# Designing a minibinder for an archaeal nucleotidyltransferase domain

How can a small protein settle onto a surface that is partly greasy and partly charged? On this archaeal nucleotidyltransferase domain-containing protein, the site is a helix bearing exposed leucines and glycines, followed by a loop rich in charged residues. A binder must cover the nonpolar parts without stranding polar groups away from water.

The target sequence: MKEQDINGLAEFFQQQKDIKVAYVFGSEAKGSAGKLSDVDIAVYVDGSVSRKNYLGLKLSILGEISSILKTDRIDLVVMNNAPLLLNYNIIKFGKPLTSNEAERARLETKILSAYLDKKPMFEARTNAYLKKVAKAGLE

The starting binder, 70 residues long: MSKSEIERALKESYREIVKRLKEAEDSGEGVDEAKREAVSGLRDLRKIALKSGLDELARLFLKAIREIQQ

Backbone model:
Amino acid sequence: MKEQDINGLAEFFQQQKDIKVAYVFGSEAKGSAGKLSDVDIAVYVDGSVSRKNYLGLKLSILGEISSILKTDRIDLVVMNNAPLLLNYNIIKFGKPLTSNEAERARLETKILSAYLDKKPMFEARTNAYLKKVAKAGLE
Amino acid sequence: MSKSEIERALKESYREIVKRLKEAEDSGEGVDEAKREAVSGLRDLRKIALKSGLDELARLFLKAIREIQQ
């Protein structure tokens, strides 16, 4: 995704009072021929927005982002109700589109803290994998 | 109509569909009916997009339908 497109998204999200934090994430580093990969956007919505209104908000953002990026290949995630591992990957590998550092730090601390509570499970998976590799050789 | 004129008209129609759904959400009145009307309208827009070779826009409309039916 071009820097000009990132700037356009940043300007758009800066104007949205209901959106506290936004990221671009996913496979933009792929450089796939034909540009068949979706642009993955994540938003963290203000707590004052009722869950009943998430659908209309999401559809509105999709339409506006499509106009800004001049593509209709867009995936939009509302982080407020997304799985923890997805949210962790978004904050770790994503690029922030919003400039409110205090809101972003608060969100990322919450997600990182929740992720660290689950970290022993990932260590168990790694140990099991290493045990399989040692037993089977490099199959 | 040219392909670009059709695309512009479809995007305007999309915005109107979303506006009506948001109005129902805000009021809390007739939300289920508004969702059904939105899906019906989006299906019509998708048919036009496909016939016009606007495949990415057709995909956006399909995505919107799926979001509403979740």

The binder faces the site with its first and third helices. Every structure and outcome here is a computer prediction, not a measurement. Each variant makes one or more swaps in the current lead, the best binder so far, and is compared with it.

## 1. Asp26Glu/Leu57Phe

Binder Asp26 grazes target Lys52 and Asn53, while Leu57 hydrogen-bonds through its backbone to target Asp72. What does enlarging both do?

Result: The pair is predicted to be tolerated, and the lead stays. Glu26 hydrogen-bonds to both target neighbours, but Phe57 makes no lasting contact, so gain and loss may cancel.

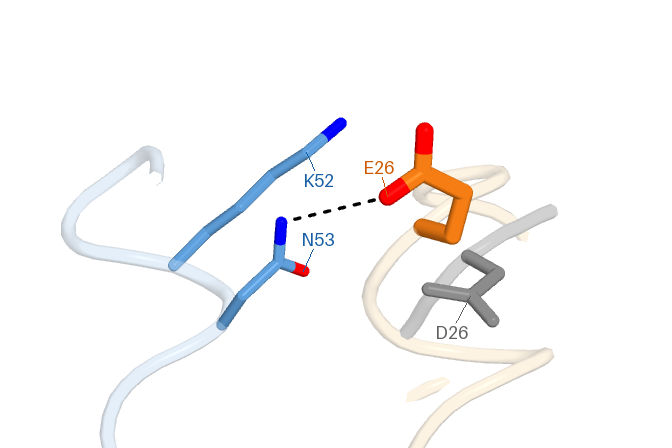
Asp26Glu beside target Lys52 and Asn53, with the old side chain gray, the new one orange and target residues blue. Only one of the repeated predictions is pictured each time, with dashes for its possible hydrogen bonds; the discussion ignores those that don't recur across predictions.

## 2. Leu60Lys/Ile68Val

On the binder's third helix, Leu60 rests on target Asp72, and Ile68 on target Leu55 and Leu59. How does a new charge fare alongside a smaller nonpolar group?

Result: The variant ranks worse. Lys60 forms a salt bridge with target Asp72, but Val68 and binder Glu67 both lose target Leu59. That lost packing may outweigh the bridge, though either swap could be responsible.

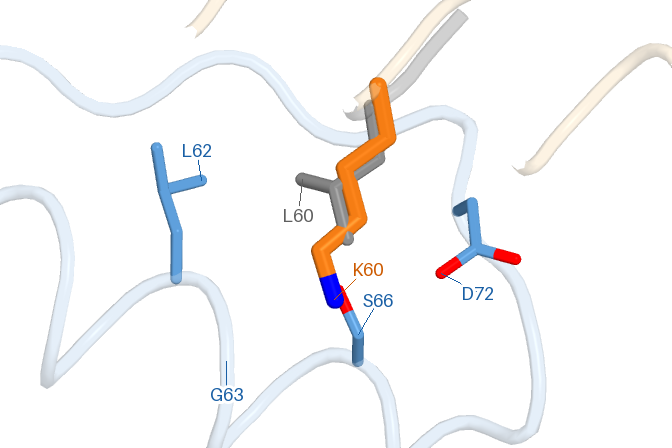
Leu60Lys with target Leu62, Gly63, Ser66 and Asp72.

## 3. Leu60Tyr

What if binder Leu60, lying against target Asp72, becomes a ring tipped with a hydroxyl?

Result: This swap is predicted to be severely damaging. No reliable bound arrangement emerges, so there are no contacts to explain why.

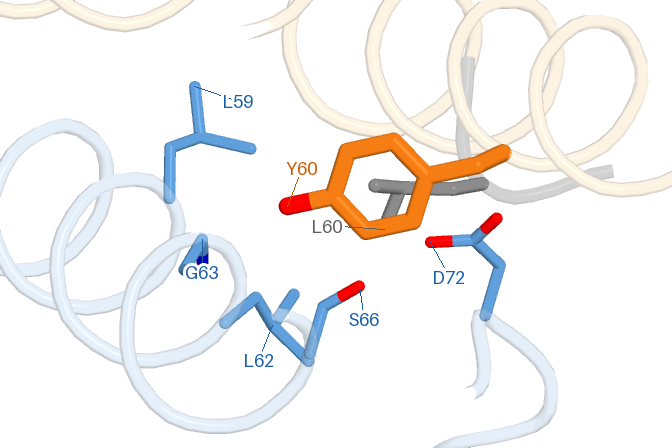
Leu60Tyr with target Leu59, Leu62, Gly63, Ser66 and Asp72.

## 4. Leu21Ser

Leu21, on the binder's first helix, meets target Leu55. How does a small polar residue do here?

Result: Predicted binding weakens sharply. Ser21 has no steady partner on the target, and a hydroxyl is probably ill suited to these greasy surroundings.

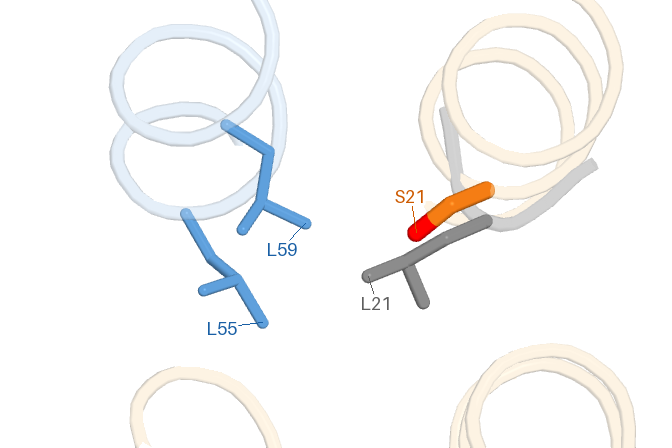
Leu21Ser near target Leu55 and Leu59.

## 5. Glu7Tyr/Lys63Glu

Binder Glu7 sits near the like-charged target Asp72, and binder Lys63 forms a salt bridge with target Asp75. What follows from removing one charge and reversing the other?

Result: The variant ranks far worse. Neither new residue holds a contact. Turning an acid toward target Asp75 is a plausible cause, but the tyrosine may contribute.

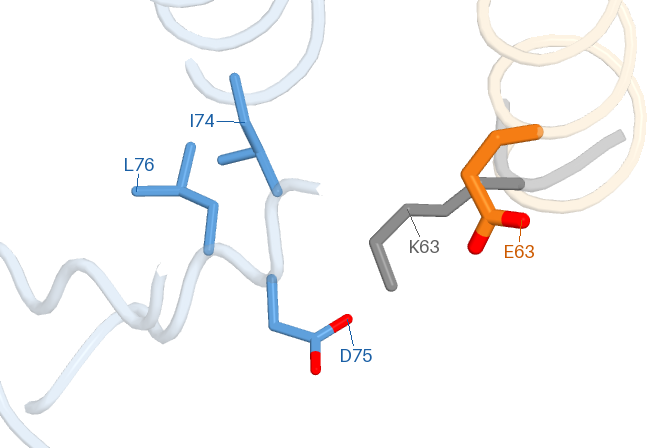
Lys63Glu near target Ile74, Asp75 and Leu76.

## 6. Lys11Val/Leu21Val

Binder Lys11 has no steady target contact, whereas Leu21 leans on target Leu55. What does valine do at both?

Result: Predicted binding is essentially unchanged, and the lead stays. Val11 remains unengaged, and Val21 only brushes target Leu55 and Gly56. Set beside serine, this suggests that nonpolar character matters more than reach at position 21.

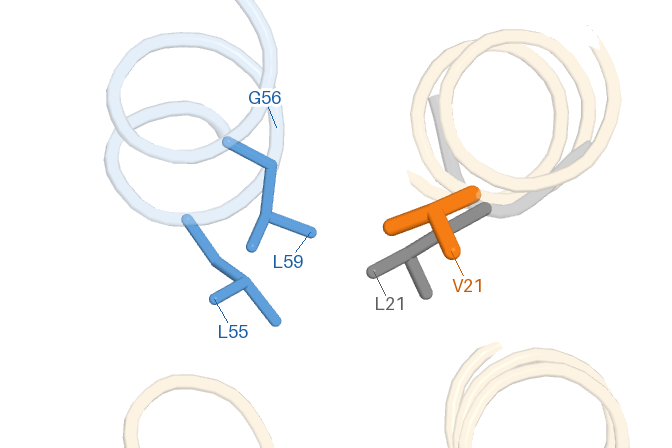
Leu21Val near target Leu55, Gly56 and Leu59.

## 7. Asp26Leu

Binder Asp26 lies just within reach of target Lys52 and Asn53. What happens when it turns hydrophobic?

Result: The swap is predicted to diminish binding. Leu26 stays on the fringe, and binder Glu25 loses its backbone hydrogen bond to target Lys52. With nothing replacing it, this polar edge is probably less well anchored.

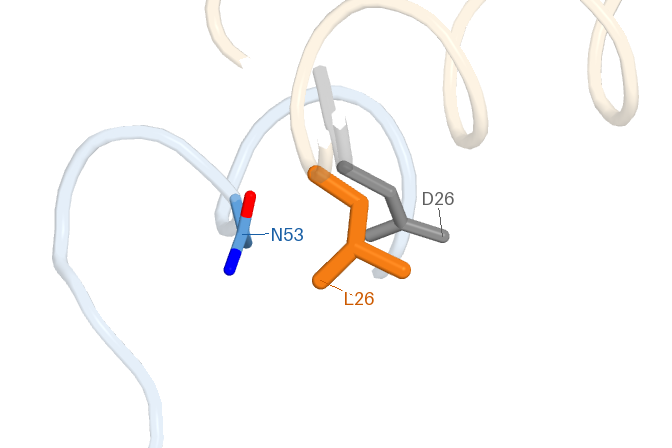
Asp26Leu beside target Asn53.

## 8. Glu37Arg

Glu37, on the binder's second helix, has no steady contact with the target. Does its charge matter?

Result: The reversal is predicted to be advantageous, and Arg37 joins the lead. It stays clear of the target too, so contacts do not explain the gain. An effect on overall charge or the binder's fold is conceivable.

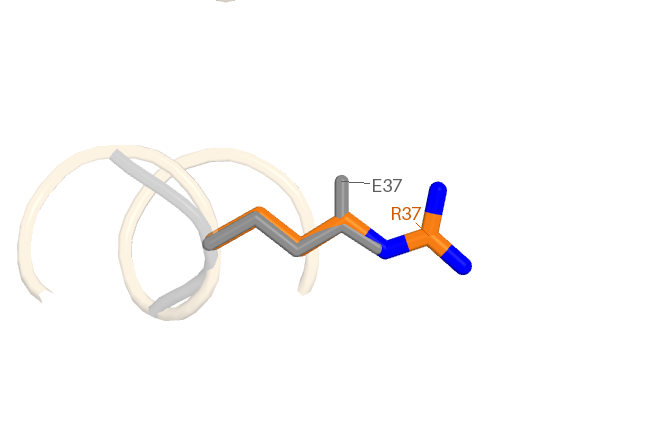
Glu37Arg, with no target residue close enough to draw.

## 9. Glu56Trp

Binder Glu56 hydrogen-bonds to target Thr71 and pairs with target Arg73, but also presses against the acidic target Asp72. How does a large neutral ring compare?

Result: Tryptophan is predicted to strengthen binding and is carried forward. It lies on target Ser66 and Thr71, while binder Arg59 gains a salt bridge with target Asp72. Broad packing and relief from repulsion probably repay the lost polar bonds.

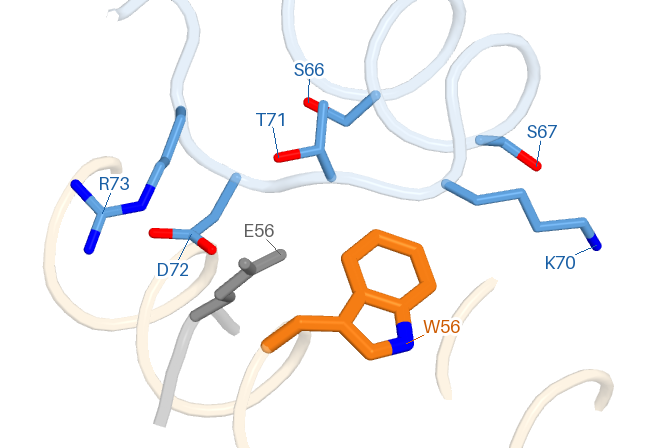
Glu56Trp with target Ser66, Ser67 and the loop from Lys70 to Arg73.

## 10. Asp26Thr

Binder Asp26 still only skims target Lys52 and Asn53. What does a neutral polar residue change?

Result: The ranking holds level, so the lead is kept. The backbone hydrogen bond to target Lys52 passes from binder Glu25 to Thr26, apparently an even trade.

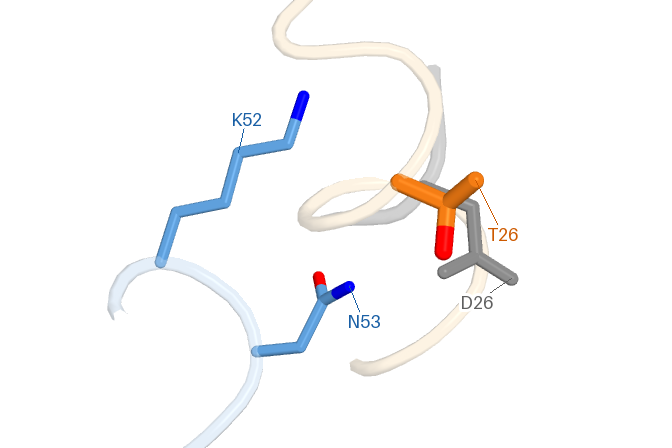
Asp26Thr beside target Lys52 and Asn53.

## 11. Leu60Ala

In the current lead, binder Leu60 sits on target Leu62 and Ser66. What comes of trimming it to a methyl group?

Result: Alanine is predicted to be tolerated, without displacing the lead. It gives up that packing and merely grazes target Asp72, suggesting that leucine contributes little here.

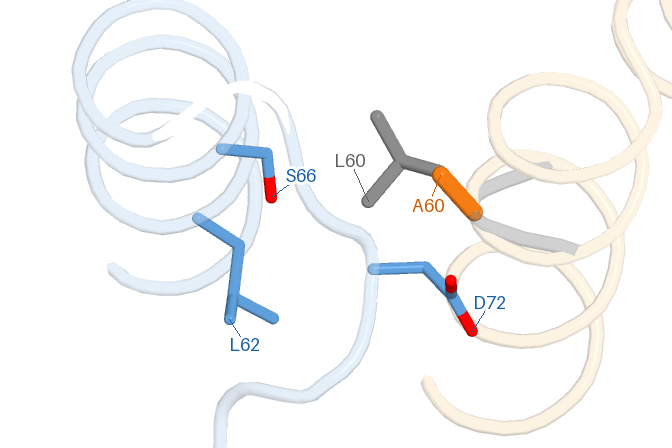
Leu60Ala near target Leu62, Ser66 and Asp72.

## 12. Asp26Ala

How does alanine fare in place of binder Asp26, at the margin of target Lys52 and Asn53?

Result: The variant ranks about the same and is set aside. Like threonine, Ala26 takes over the backbone bond to target Lys52. Leucine does not, which may explain its poorer showing.

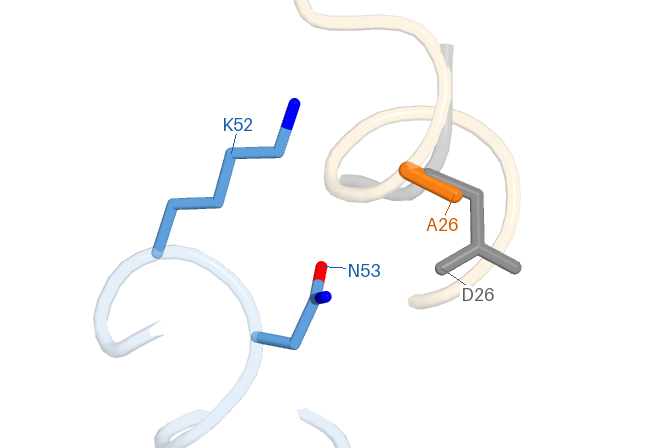
Asp26Ala beside target Lys52 and Asn53.

## 13. Arg15Gln/Glu25Asp

Binder Arg15 forms a salt bridge with target Glu64. Binder Glu25 rests on target Asn53 and hydrogen-bonds to target Lys52 and the backbone of Gly56. What if both are shortened?

Result: The pair is predicted to weaken binding greatly. Gln15 hardly reaches target Glu64, Asp25 keeps only its backbone bond to target Lys52, and binder Lys63 loses a bond to the target Asp72 backbone. The losses may compound, but neither swap can be singled out.

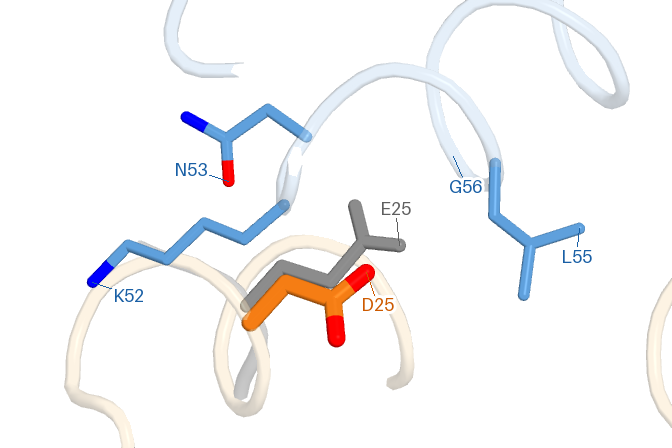
Glu25Asp near target Lys52, Asn53, Leu55 and Gly56.

## 14. Arg15Phe

What happens when binder Arg15, the partner of target Glu64, becomes aromatic?

Result: Little changes in predicted binding, and the lead stands. Phe15 lies against target Gly63 and Glu64, so packing seems able to substitute for the salt bridge.

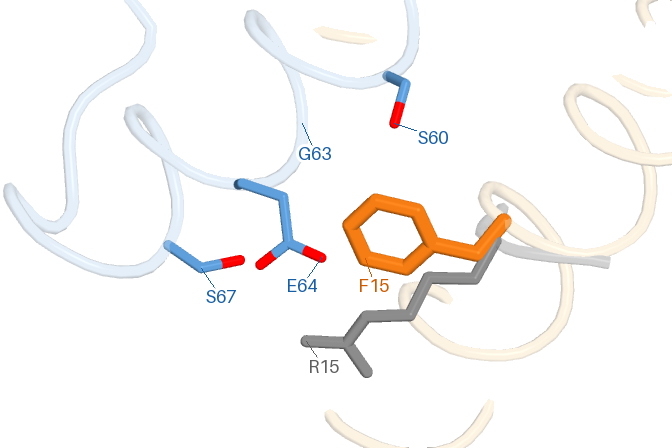
Arg15Phe with target Ser60, Gly63, Glu64 and Ser67.

## 15. Ile68Trp

Binder Ile68 now touches target Leu59. How does a much larger hydrophobic group fare?

Result: It ranks far worse. Trp68 reaches both target Leu55 and Leu59, yet binder Lys63 loses its bond to the target Asp72 backbone. The bulky ring may nudge the third helix out of position.

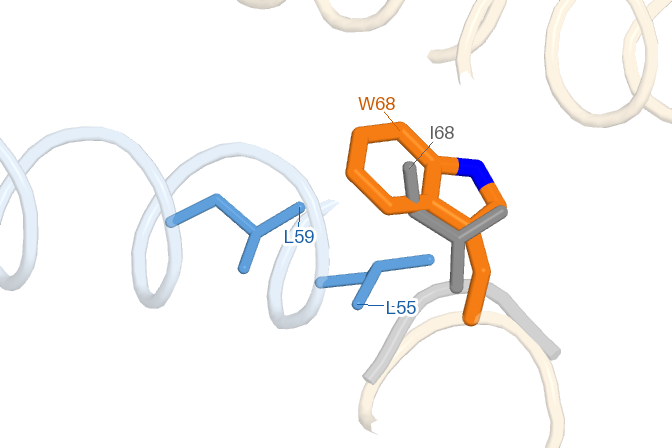
Ile68Trp against target Leu55 and Leu59.

## 16. Glu25Asn

Binder Glu25 spans target Lys52, Asn53 and Gly56. What does a shorter, neutral amide do?

Result: Binding is predicted to diminish. Asn25 retains only the backbone bond to target Lys52. In this lead, glutamate's reach to the target Gly56 backbone appears useful, though its charge may count too.

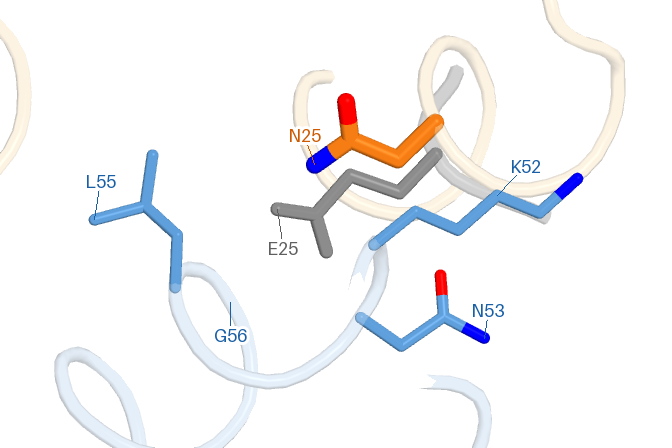
Glu25Asn near target Lys52, Asn53, Leu55 and Gly56.

## 17. Leu60Phe/Glu67Met

Binder Leu60 contacts target Leu62 and Ser66. Binder Glu67 lies along target Lys58 and Leu59, forming a salt bridge with the lysine. What do a ring and a flexible nonpolar chain bring?

Result: Together they are predicted to boost binding, and both enter the lead. Phe60 adds target Gly63, whose lack of a side chain leaves room for a ring. Met67 gives up the bridge but adds target Leu62. Fuller coverage of the helix probably helps, though the credit cannot be divided. The contrast with Tyr60 could reflect its hydroxyl or the other intervening swaps.

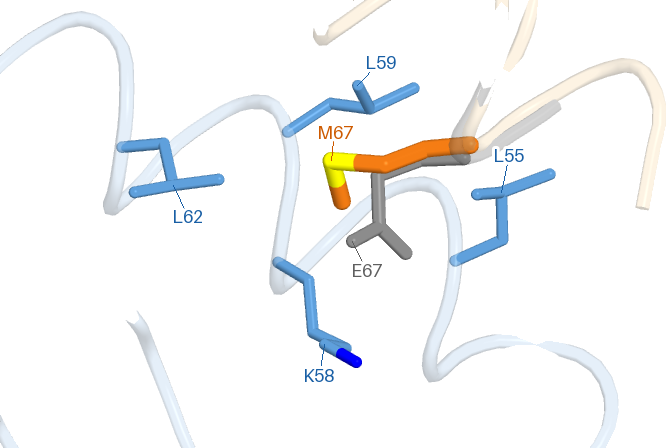
Glu67Met with target Leu55, Lys58, Leu59 and Leu62.

## 18. Lys11Ser/Glu25Asp

Binder Lys11 now rests on target Ser67, close to the like-charged target Lys70, and Glu25 still spans target Lys52, Asn53 and Gly56. What does shortening both do?

Result: The pair is predicted to be tolerated, leaving the lead in place. Ser11 scarcely meets target Ser67, and Asp25 again keeps just its backbone bond. Reduced repulsion may offset the loss, or this lead may depend less on Glu25.

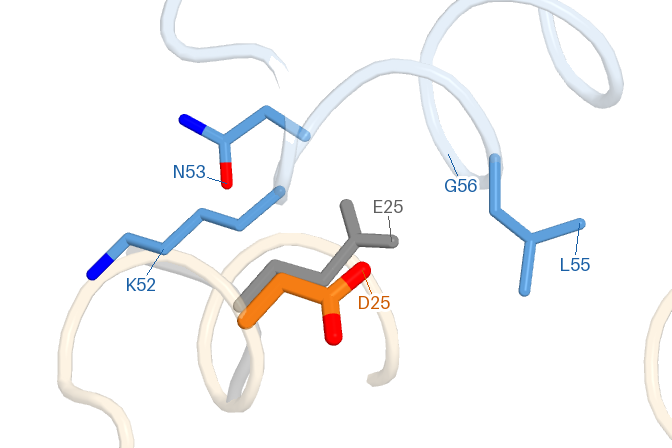
Glu25Asp beside target Lys52, Asn53, Leu55 and Gly56.

## 19. Trp56Tyr

Binder Trp56 covers target Ser66, Lys70 and Thr71. How does a smaller aromatic compare?

Result: The two rank about equally, and tryptophan stays. Tyr56 loses target Ser66 but keeps Lys70 and Thr71, suggesting that either ring suits the loop.

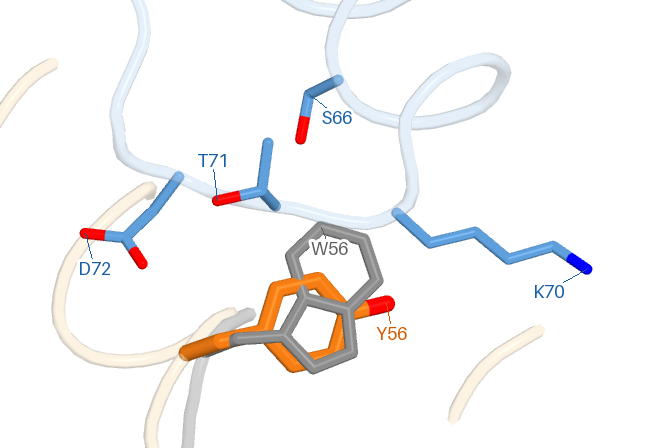
Trp56Tyr with target Ser66, Lys70, Thr71 and Asp72.

## What this target wants

The best design carries Glu37Arg/Glu56Trp/Leu60Phe/Glu67Met. It ranks far better than the start, and its interface is predicted with confidence.

The final sequence: MSKSEIERALKESYREIVKRLKEAEDSGEGVDEAKRRAVSGLRDLRKIALKSGLDWLARFFLKAIRMIQQ

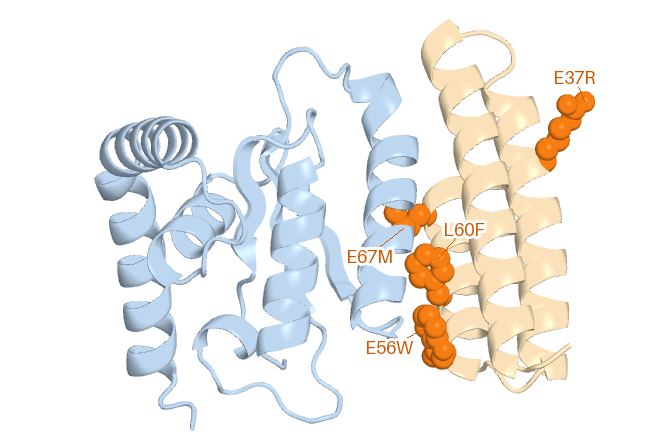
The whole final complex, with the target pale blue, the binder pale orange and side chains that differ from the start as orange spheres.

The predictions favor nonpolar cover along the target helix. Binder Tyr14, Val18, Met67 and Ile68 surround target Leu59, binder Leu21 meets target Leu55, and binder Phe60 lies over target Leu62 and Gly63. At the target loop, they favor an aromatic at binder position 56, with binder Arg59 and Lys63 facing target Asp72 and the nearby backbone.

At the other end, glutamate is the safest choice at binder position 25. Positions 11, 15 and 26 allow more variety, and Arg37 is favored for reasons the contacts leave open.

The predictions argue against serine at binder position 21, leucine at 26, tyrosine at 60 and tryptophan at 68. Lysine at 60, an acid at 63 and valine at 68 also deserve caution, though each appears only alongside another swap.